Substitutions in a nanobody against a Paenibacillus minor capsid protein

The target is a minor capsid protein from Paenibacillus, or possibly one domain of it.

Target sequence: MAFIPMHQTAVISPFTGNDPDYNEPQYGADYSLACRFDEGVKLVRNRNGEEVVSVGAFLFDKLADISINDRLTFTNELGTVTTYDPLTISVIRDFSGRPILTEVSV

Starting nanobody: QVQLVESGGGLVQTGGSLRLSCAASGRTDSISAMGWFRQAPGKEREFVSSILWRTGITFYANSVKGRFTISRDNAKNTVYLQMNSLKAEDTAVYYCAAADRGYGDYDSESDYDYWGQGTQVTVSS

The predicted pose of the binder on its target:
Amino acid sequence: MAFIPMHQTAVISPFTGNDPDYNEPQYGADYSLACRFDEGVKLVRNRNGEEVVSVGAFLFDKLADISINDRLTFTNELGTVTTYDPLTISVIRDFSGRPILTEVSV
Amino acid sequence: QVQLVESGGGLVQTGGSLRLSCAASGRTDSISAMGWFRQAPGKEREFVSSILWRTGITFYANSVKGRFTISRDNAKNTVYLQMNSLKAEDTAVYYCAAADRGYGDYDSESDYDYWGQGTQVTVSS
């Protein structure tokens, strides 16, 4: 069981590298992960040290197989499909150090 | 629908080294992690090491940290376990495992969906 309820689904498009001829991002086969998506505007600090605006966060169980260059696609209850690029990825751990959640700010 | 074949087991003296290989075939594009477990006679199978397929992040059981190194060759769908400074306690059947669910702790048997047949490692004094 997940640490918190995971009633939503995110589709992950895993980054596999750039096209060597055109230097364009390439993606492998999509897969789905159960998640919780919390909408909310906040400032986060990206990997370049820049403050950027986050519009929400995905929570996944344990250690999710998601990289900073992946794409996340989410369909809300109204059927709106939105594609997100990760801004930050963090692992939330219990006091024993075991991973309980992966948080992806988008 | 993923098949795993281990190789590289054998007999080695205490202090010696051995390299295990595990080749994956079938629907390998869905693999998110691969790892190694071992089972000594009369004992429960225990976690040894694992590697996340896309990021290369590795995990080790405390008993093998500093002595064993896991690595991967994504082009060959193969994971390796370099075992150095081997001890009698390392004697076991070593099993390769693969996960295709995209999340987990990766240090528990329940995180893995596919298993190899095992390869015997025997460390003698």

The site includes loops around target residues 62–67 and 96–99, along with neighbouring strands and loops. Numbering is sequential along each chain, not an antibody scheme. All structures and binding effects here are computed rather than measured, and they may be mistaken. The starting nanobody, which has no reliable pose, is the first baseline.

Trial 1. T55A removes a hydroxyl and a branch in CDR2, where the old residue's contacts are unknown. The modelled interface improves, and A55 is carried forward. A pose emerges, but A55 has no consistent target partner, so contacts do not explain the gain.

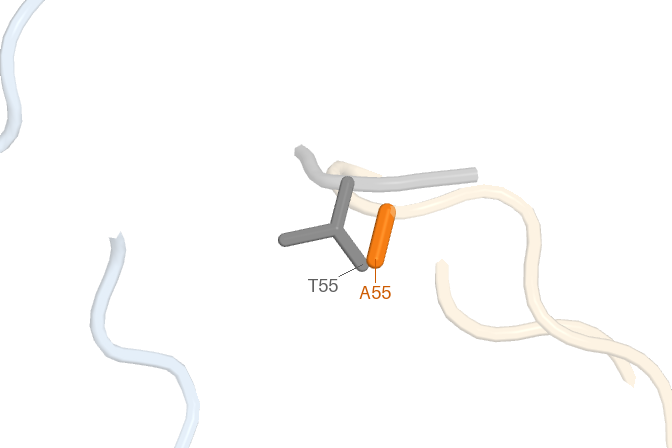
T55A, with no target residue near enough to draw; close-ups show old side chains in gray, new ones in orange and target residues in blue. Throughout, dashed lines are the polar contacts of just the one model drawn; a bond that most other predictions lack is treated as absent in the text.

Trial 2. G104E replaces a CDR3 glycine whose backbone hydrogen-bonds to that of target L63. The modelled interface deteriorates sharply, leaving no dependable pose. This close approach may need glycine's small size or flexibility.

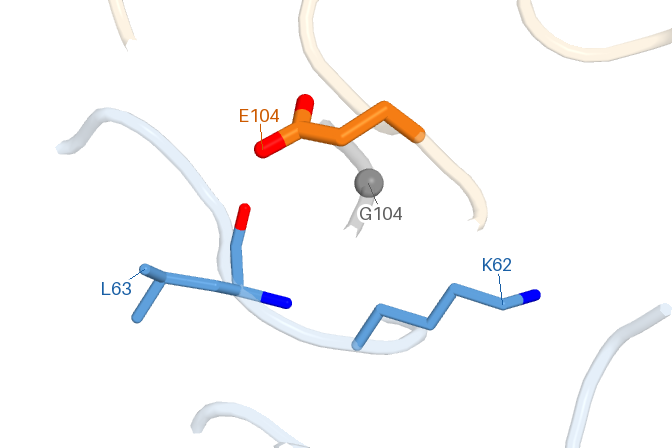
G104E beside target K62 and L63.

Trial 3. S32F+G104Y+D105S changes CDR1 and CDR3. Binder S32 rests against target D65, G104 bonds to target L63, and D105 touches target K62 and forms a salt bridge with R98. A large deterioration of the modelled interface follows, and the pose becomes uncertain. Replacing G104 is a plausible cause, though it is not isolated here.

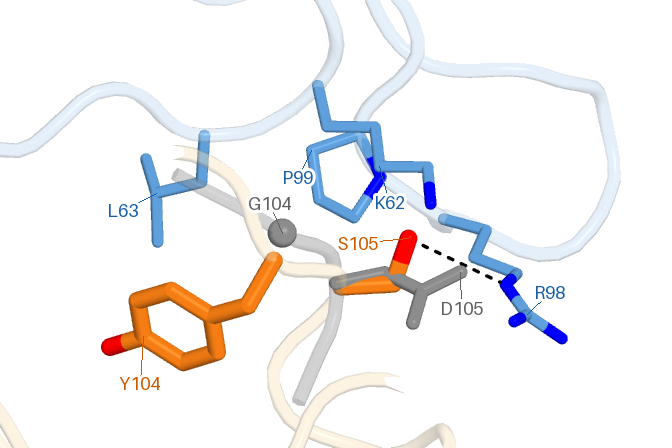
D105S and G104Y with target K62, L63, R98 and P99.

Trial 4. S32I+R54F+G104D alters S32 and G104 again, along with R54 in CDR2, which hydrogen-bonds to the backbone of target D65 and forms salt bridges with D65 and D70. The modelled interface deteriorates severely, with no settled pose. Losing the arginine's charge may contribute, but every variant lacking G104 has ended this way.

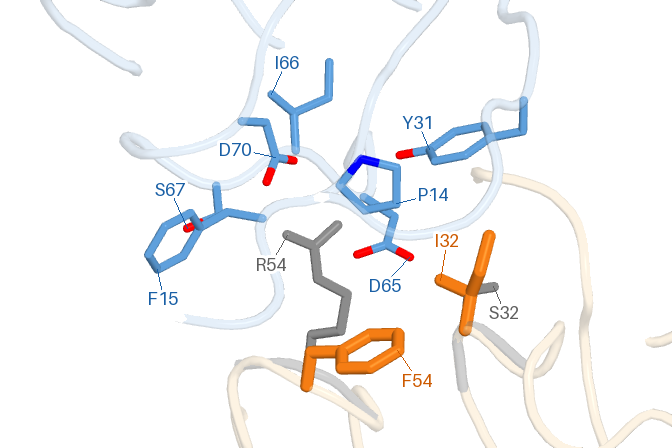
R54F and S32I laid onto the baseline pose, near target Y31, D65 and D70.

Trial 5. Y103Q+D105N puts two amides into CDR3. Y103 lies against target D61, while D105 contacts target K62 and R98. The modelled interface improves, and the pair joins the baseline. Q103 hydrogen-bonds to the backbone of target D61 and touches A64. N105 gives up the R98 salt bridge, stays against K62, and both touches P99 and bonds to its backbone. Binder R101 gains target P14, Y31 and a salt bridge with D65, while binder Y106 slips from L63. Amides may suit these exposed backbone groups, though neither substitution earns the credit alone.

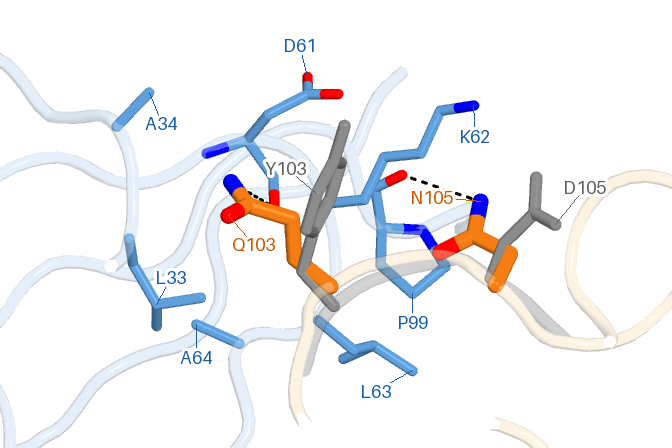
Y103Q and D105N among target D61, K62, A64 and P99.

Trial 6. R54N shortens and neutralises the residue that hydrogen-bonds to target Y31 and D65 and pairs with the charges of D65 and D70. The modelled interface deteriorates markedly, so R54 stays. N54 hydrogen-bonds to target D65 and S67, and binder L52 and A55 gain contacts, but both salt bridges disappear. Binder S32 and R101 also lose D65, and R101 loses P14. In this baseline, the new contacts apparently cannot make up for those lost.

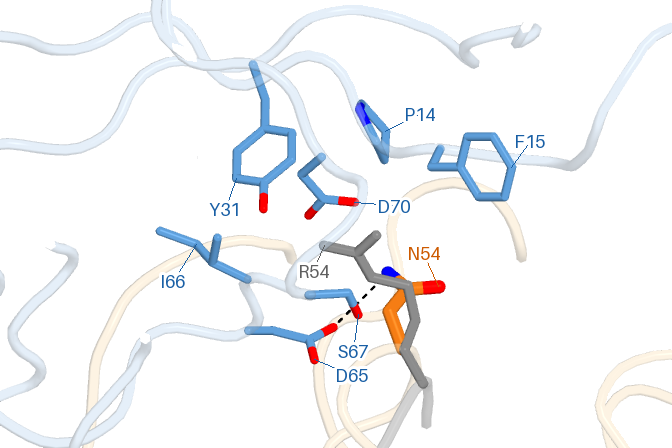
R54N near target Y31, D65, S67 and D70.

Trial 7. F59Y+N105S+Y106D spans CDR2 and CDR3. F59 sits against target L63, N105 contacts target K62 and P99, and Y106 only grazes L63. The result is an improved modelled interface, and all three are kept. The pose shifts: Y59 rests on target R98 and P99, S105 makes a backbone-to-backbone hydrogen bond with L63, and D106 touches K62 and P99, forming a salt bridge with K62. Binder L52 settles onto target L63 and D65, and R54 gains a backbone bond to D65. Binder S32 and R101 loosen from D65, and R101 leaves P14. An acid beside the target lysine plausibly helps, but the gain belongs to the set.

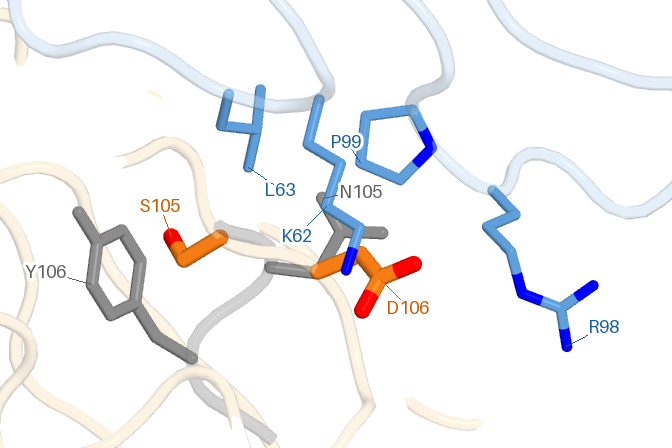
N105S and Y106D with target K62, L63, R98 and P99.

Trial 8. A55L+Y59F+D107Q changes three contacting residues. The A55 backbone now bonds to target D65, Y59 lies on target R98 and P99, and D107 in CDR3 forms a salt bridge with R98. The modelled interface deteriorates greatly and no credible pose remains. Crowding at position 55 or weaker pairing with R98 could each be responsible.

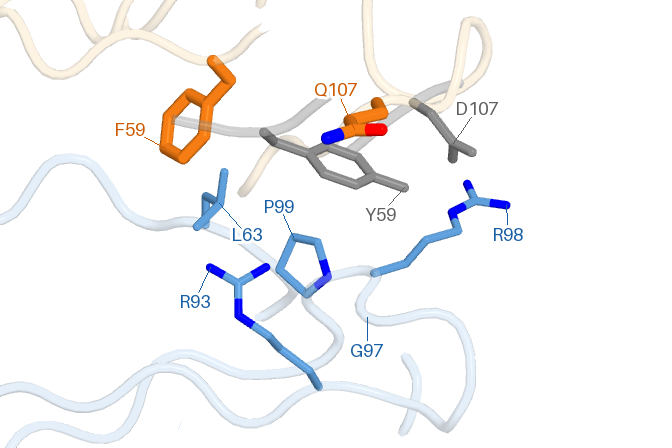
Y59F and D107Q near target L63, R98 and P99.

Trial 9. L52F+S108N+D111K enlarges the CDR2 leucine against target L63 and D65. In CDR3, it replaces S108, which brushes target K62, and D111, which forms a salt bridge with it. There is a steep deterioration in the modelled interface, and the pose is unresolved. K111 would put like charges together, and F52 may be too bulky.

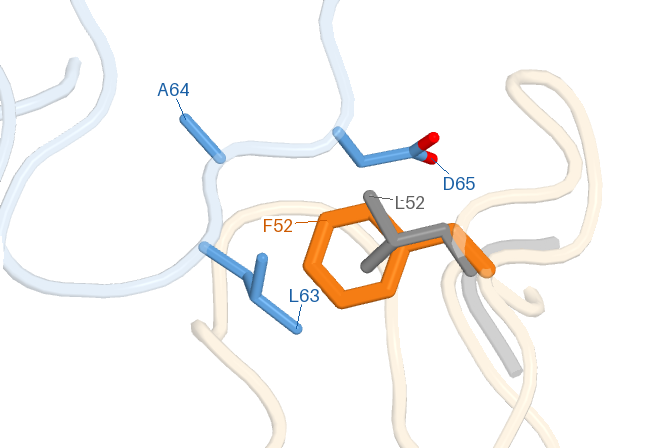
L52F beside target L63, A64 and D65.

Trial 10. I57L moves the branch of a CDR2 side chain that lightly touches target L63, V91 and R93. The modelled interface is essentially unchanged, and the baseline keeps I57. Leucine makes the same faint contacts, suggesting a peripheral position that accepts either shape.

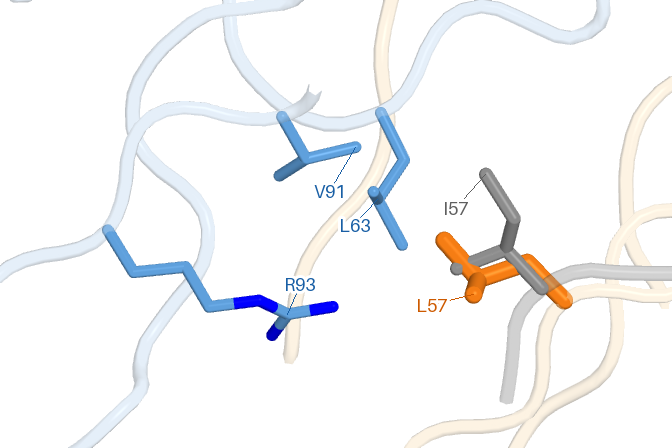
I57L near target L63, V91 and R93.

Trial 11. S32K+Q103W enlarges two residues that now only skim the target, S32 at D65 and Q103 at L33. The modelled interface deteriorates heavily, with no trustworthy pose. Light contact may not mean spare room, although the two effects cannot be separated.

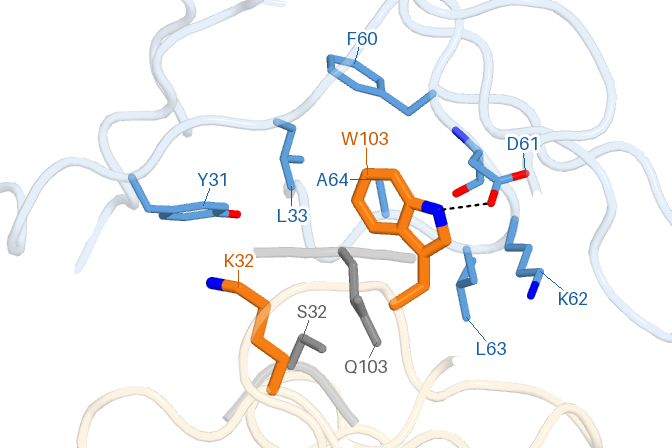
Q103W and S32K with target Y31, L33, D61 and A64.

Trial 12. R54Y+G102A+S105N replaces the arginine paired with target D65 and D70, a CDR3 glycine grazing target S32 and L33, and the serine whose backbone bonds to target L63. The modelled interface deteriorates drastically and the pose is no longer defined. N105 suited an earlier baseline, so suspicion falls more on positions 54 and 102, though the pose has shifted since then.

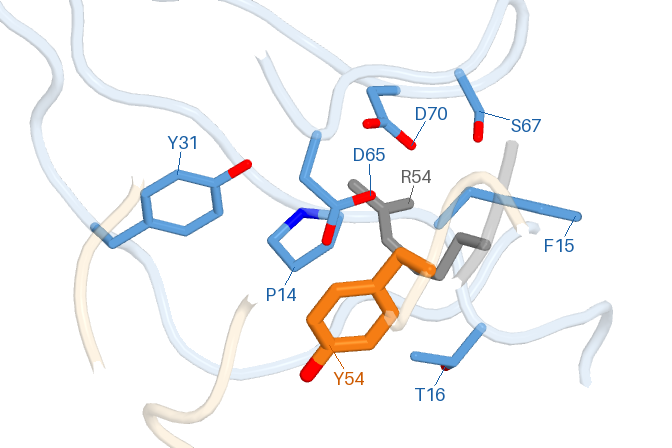
R54Y near target Y31, D65, S67 and D70.

Trial 13. G102P stiffens CDR3 where it passes lightly over target S32 and L33. A large deterioration of the modelled interface results. P102 packs against target Y31 and L33, but neighbouring R101 loses its hydrogen bond to the backbone of target A29. The loop probably needs a conformation that glycine permits, and added packing does not compensate.

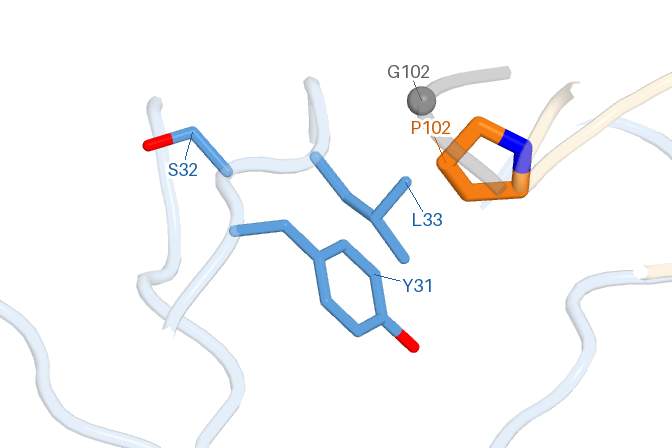
G102P beside target Y31, S32 and L33.

Trial 14. R54N+I57L combines two earlier substitutions. R54 engages target D65 and D70, while I57 skims target L63, V91 and R93. The modelled interface holds about level, and the baseline stands. N54 loses the salt bridges but bonds to D65 through both backbone and side chain. L57 leaves R93, and binder Y59 trades target R98 for L63. The contrast with trial 6 suggests that the arginine's value depends on its surroundings, whether the shifted pose or L57.

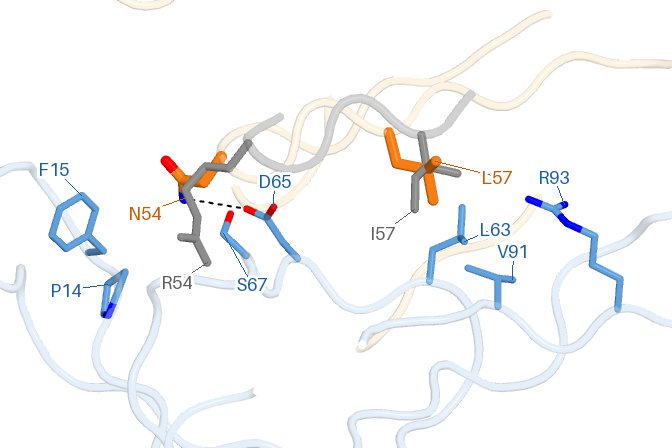
R54N and I57L with target L63, D65, V91 and R93.

Trial 15. L52F+D106E enlarges the leucine on target L63 and D65 and lengthens the acid that contacts target K62 and P99. The modelled interface deteriorates substantially, leaving the pose in doubt. Charge is conserved, so size is the likelier problem. Both F52 variants lose the pose, but neither tests it alone.

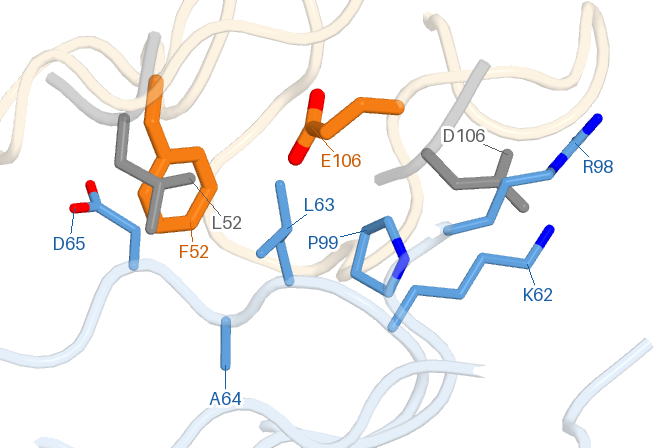
D106E and L52F near target K62, L63, D65 and P99.

Trial 16. R54L puts a hydrophobic side chain in place of the arginine bonded to target D65 and D70. The modelled interface deteriorates strongly. L54 touches target P14 and D65 and keeps the backbone bond to D65, but loses the salt bridges. Binder Y59 gains target L63, and R101 gains a D65 salt bridge while losing A29. Unlike arginine or asparagine, leucine offers the acidic patch no polar side chain, which probably matters.

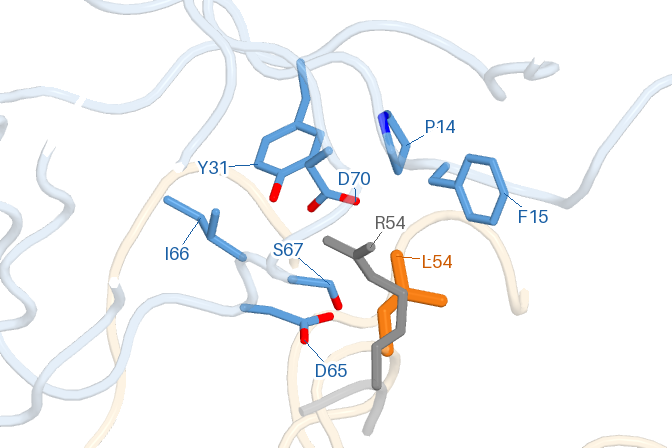
R54L among target P14, Y31, D65 and D70.

The best design comes from trial 7 and carries T55A+F59Y+Y103Q+D105S+Y106D relative to the start. Its modelled interface is greatly improved and confidently placed.

Final nanobody: QVQLVESGGGLVQTGGSLRLSCAASGRTDSISAMGWFRQAPGKEREFVSSILWRAGITYYANSVKGRFTISRDNAKNTVYLQMNSLKAEDTAVYYCAAADRGQGSDDSESDYDYWGQGTQVTVSS

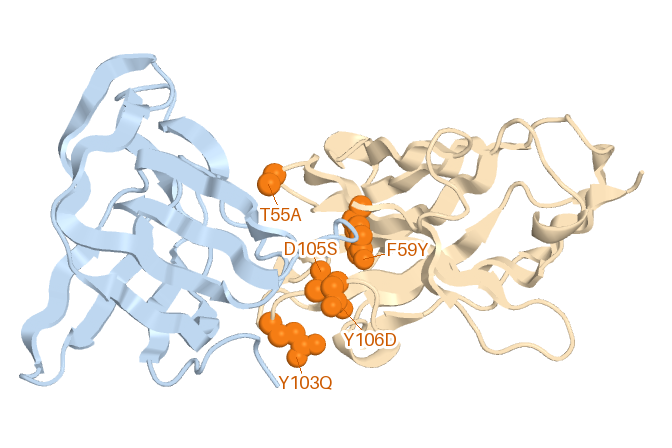
The final complex, with the target pale blue, the binder pale orange and side chains that differ from the start as orange spheres.

The predictions favor a binder that follows the backbone of the target's 62–65 loop and complements the charges around it. In CDR2, they favor leucine at 52 against target L63 and D65, a small residue at 55, and tyrosine at 59 over target R98 and P99. Arginine at 54, facing target D65 and D70, is the most dependable choice, with asparagine tolerated in only one setting. Position 57 accepts isoleucine or leucine.

In CDR3, they favor R101 against target A29 and Y31, glycines at 102 and 104, glutamine at 103, and serine at 105 with its backbone bonded to target L63. Aspartates at 106 and 111 meet target K62, and another at 107 meets R98.

The clearest changes to avoid, each tested alone, are glutamate at 104, proline at 102 and leucine at 54. Extra bulk at binder positions 32, 52 or 55, tryptophan at 103, and changes to the final three aspartates also look unfavorable, though that evidence comes only from combined substitutions.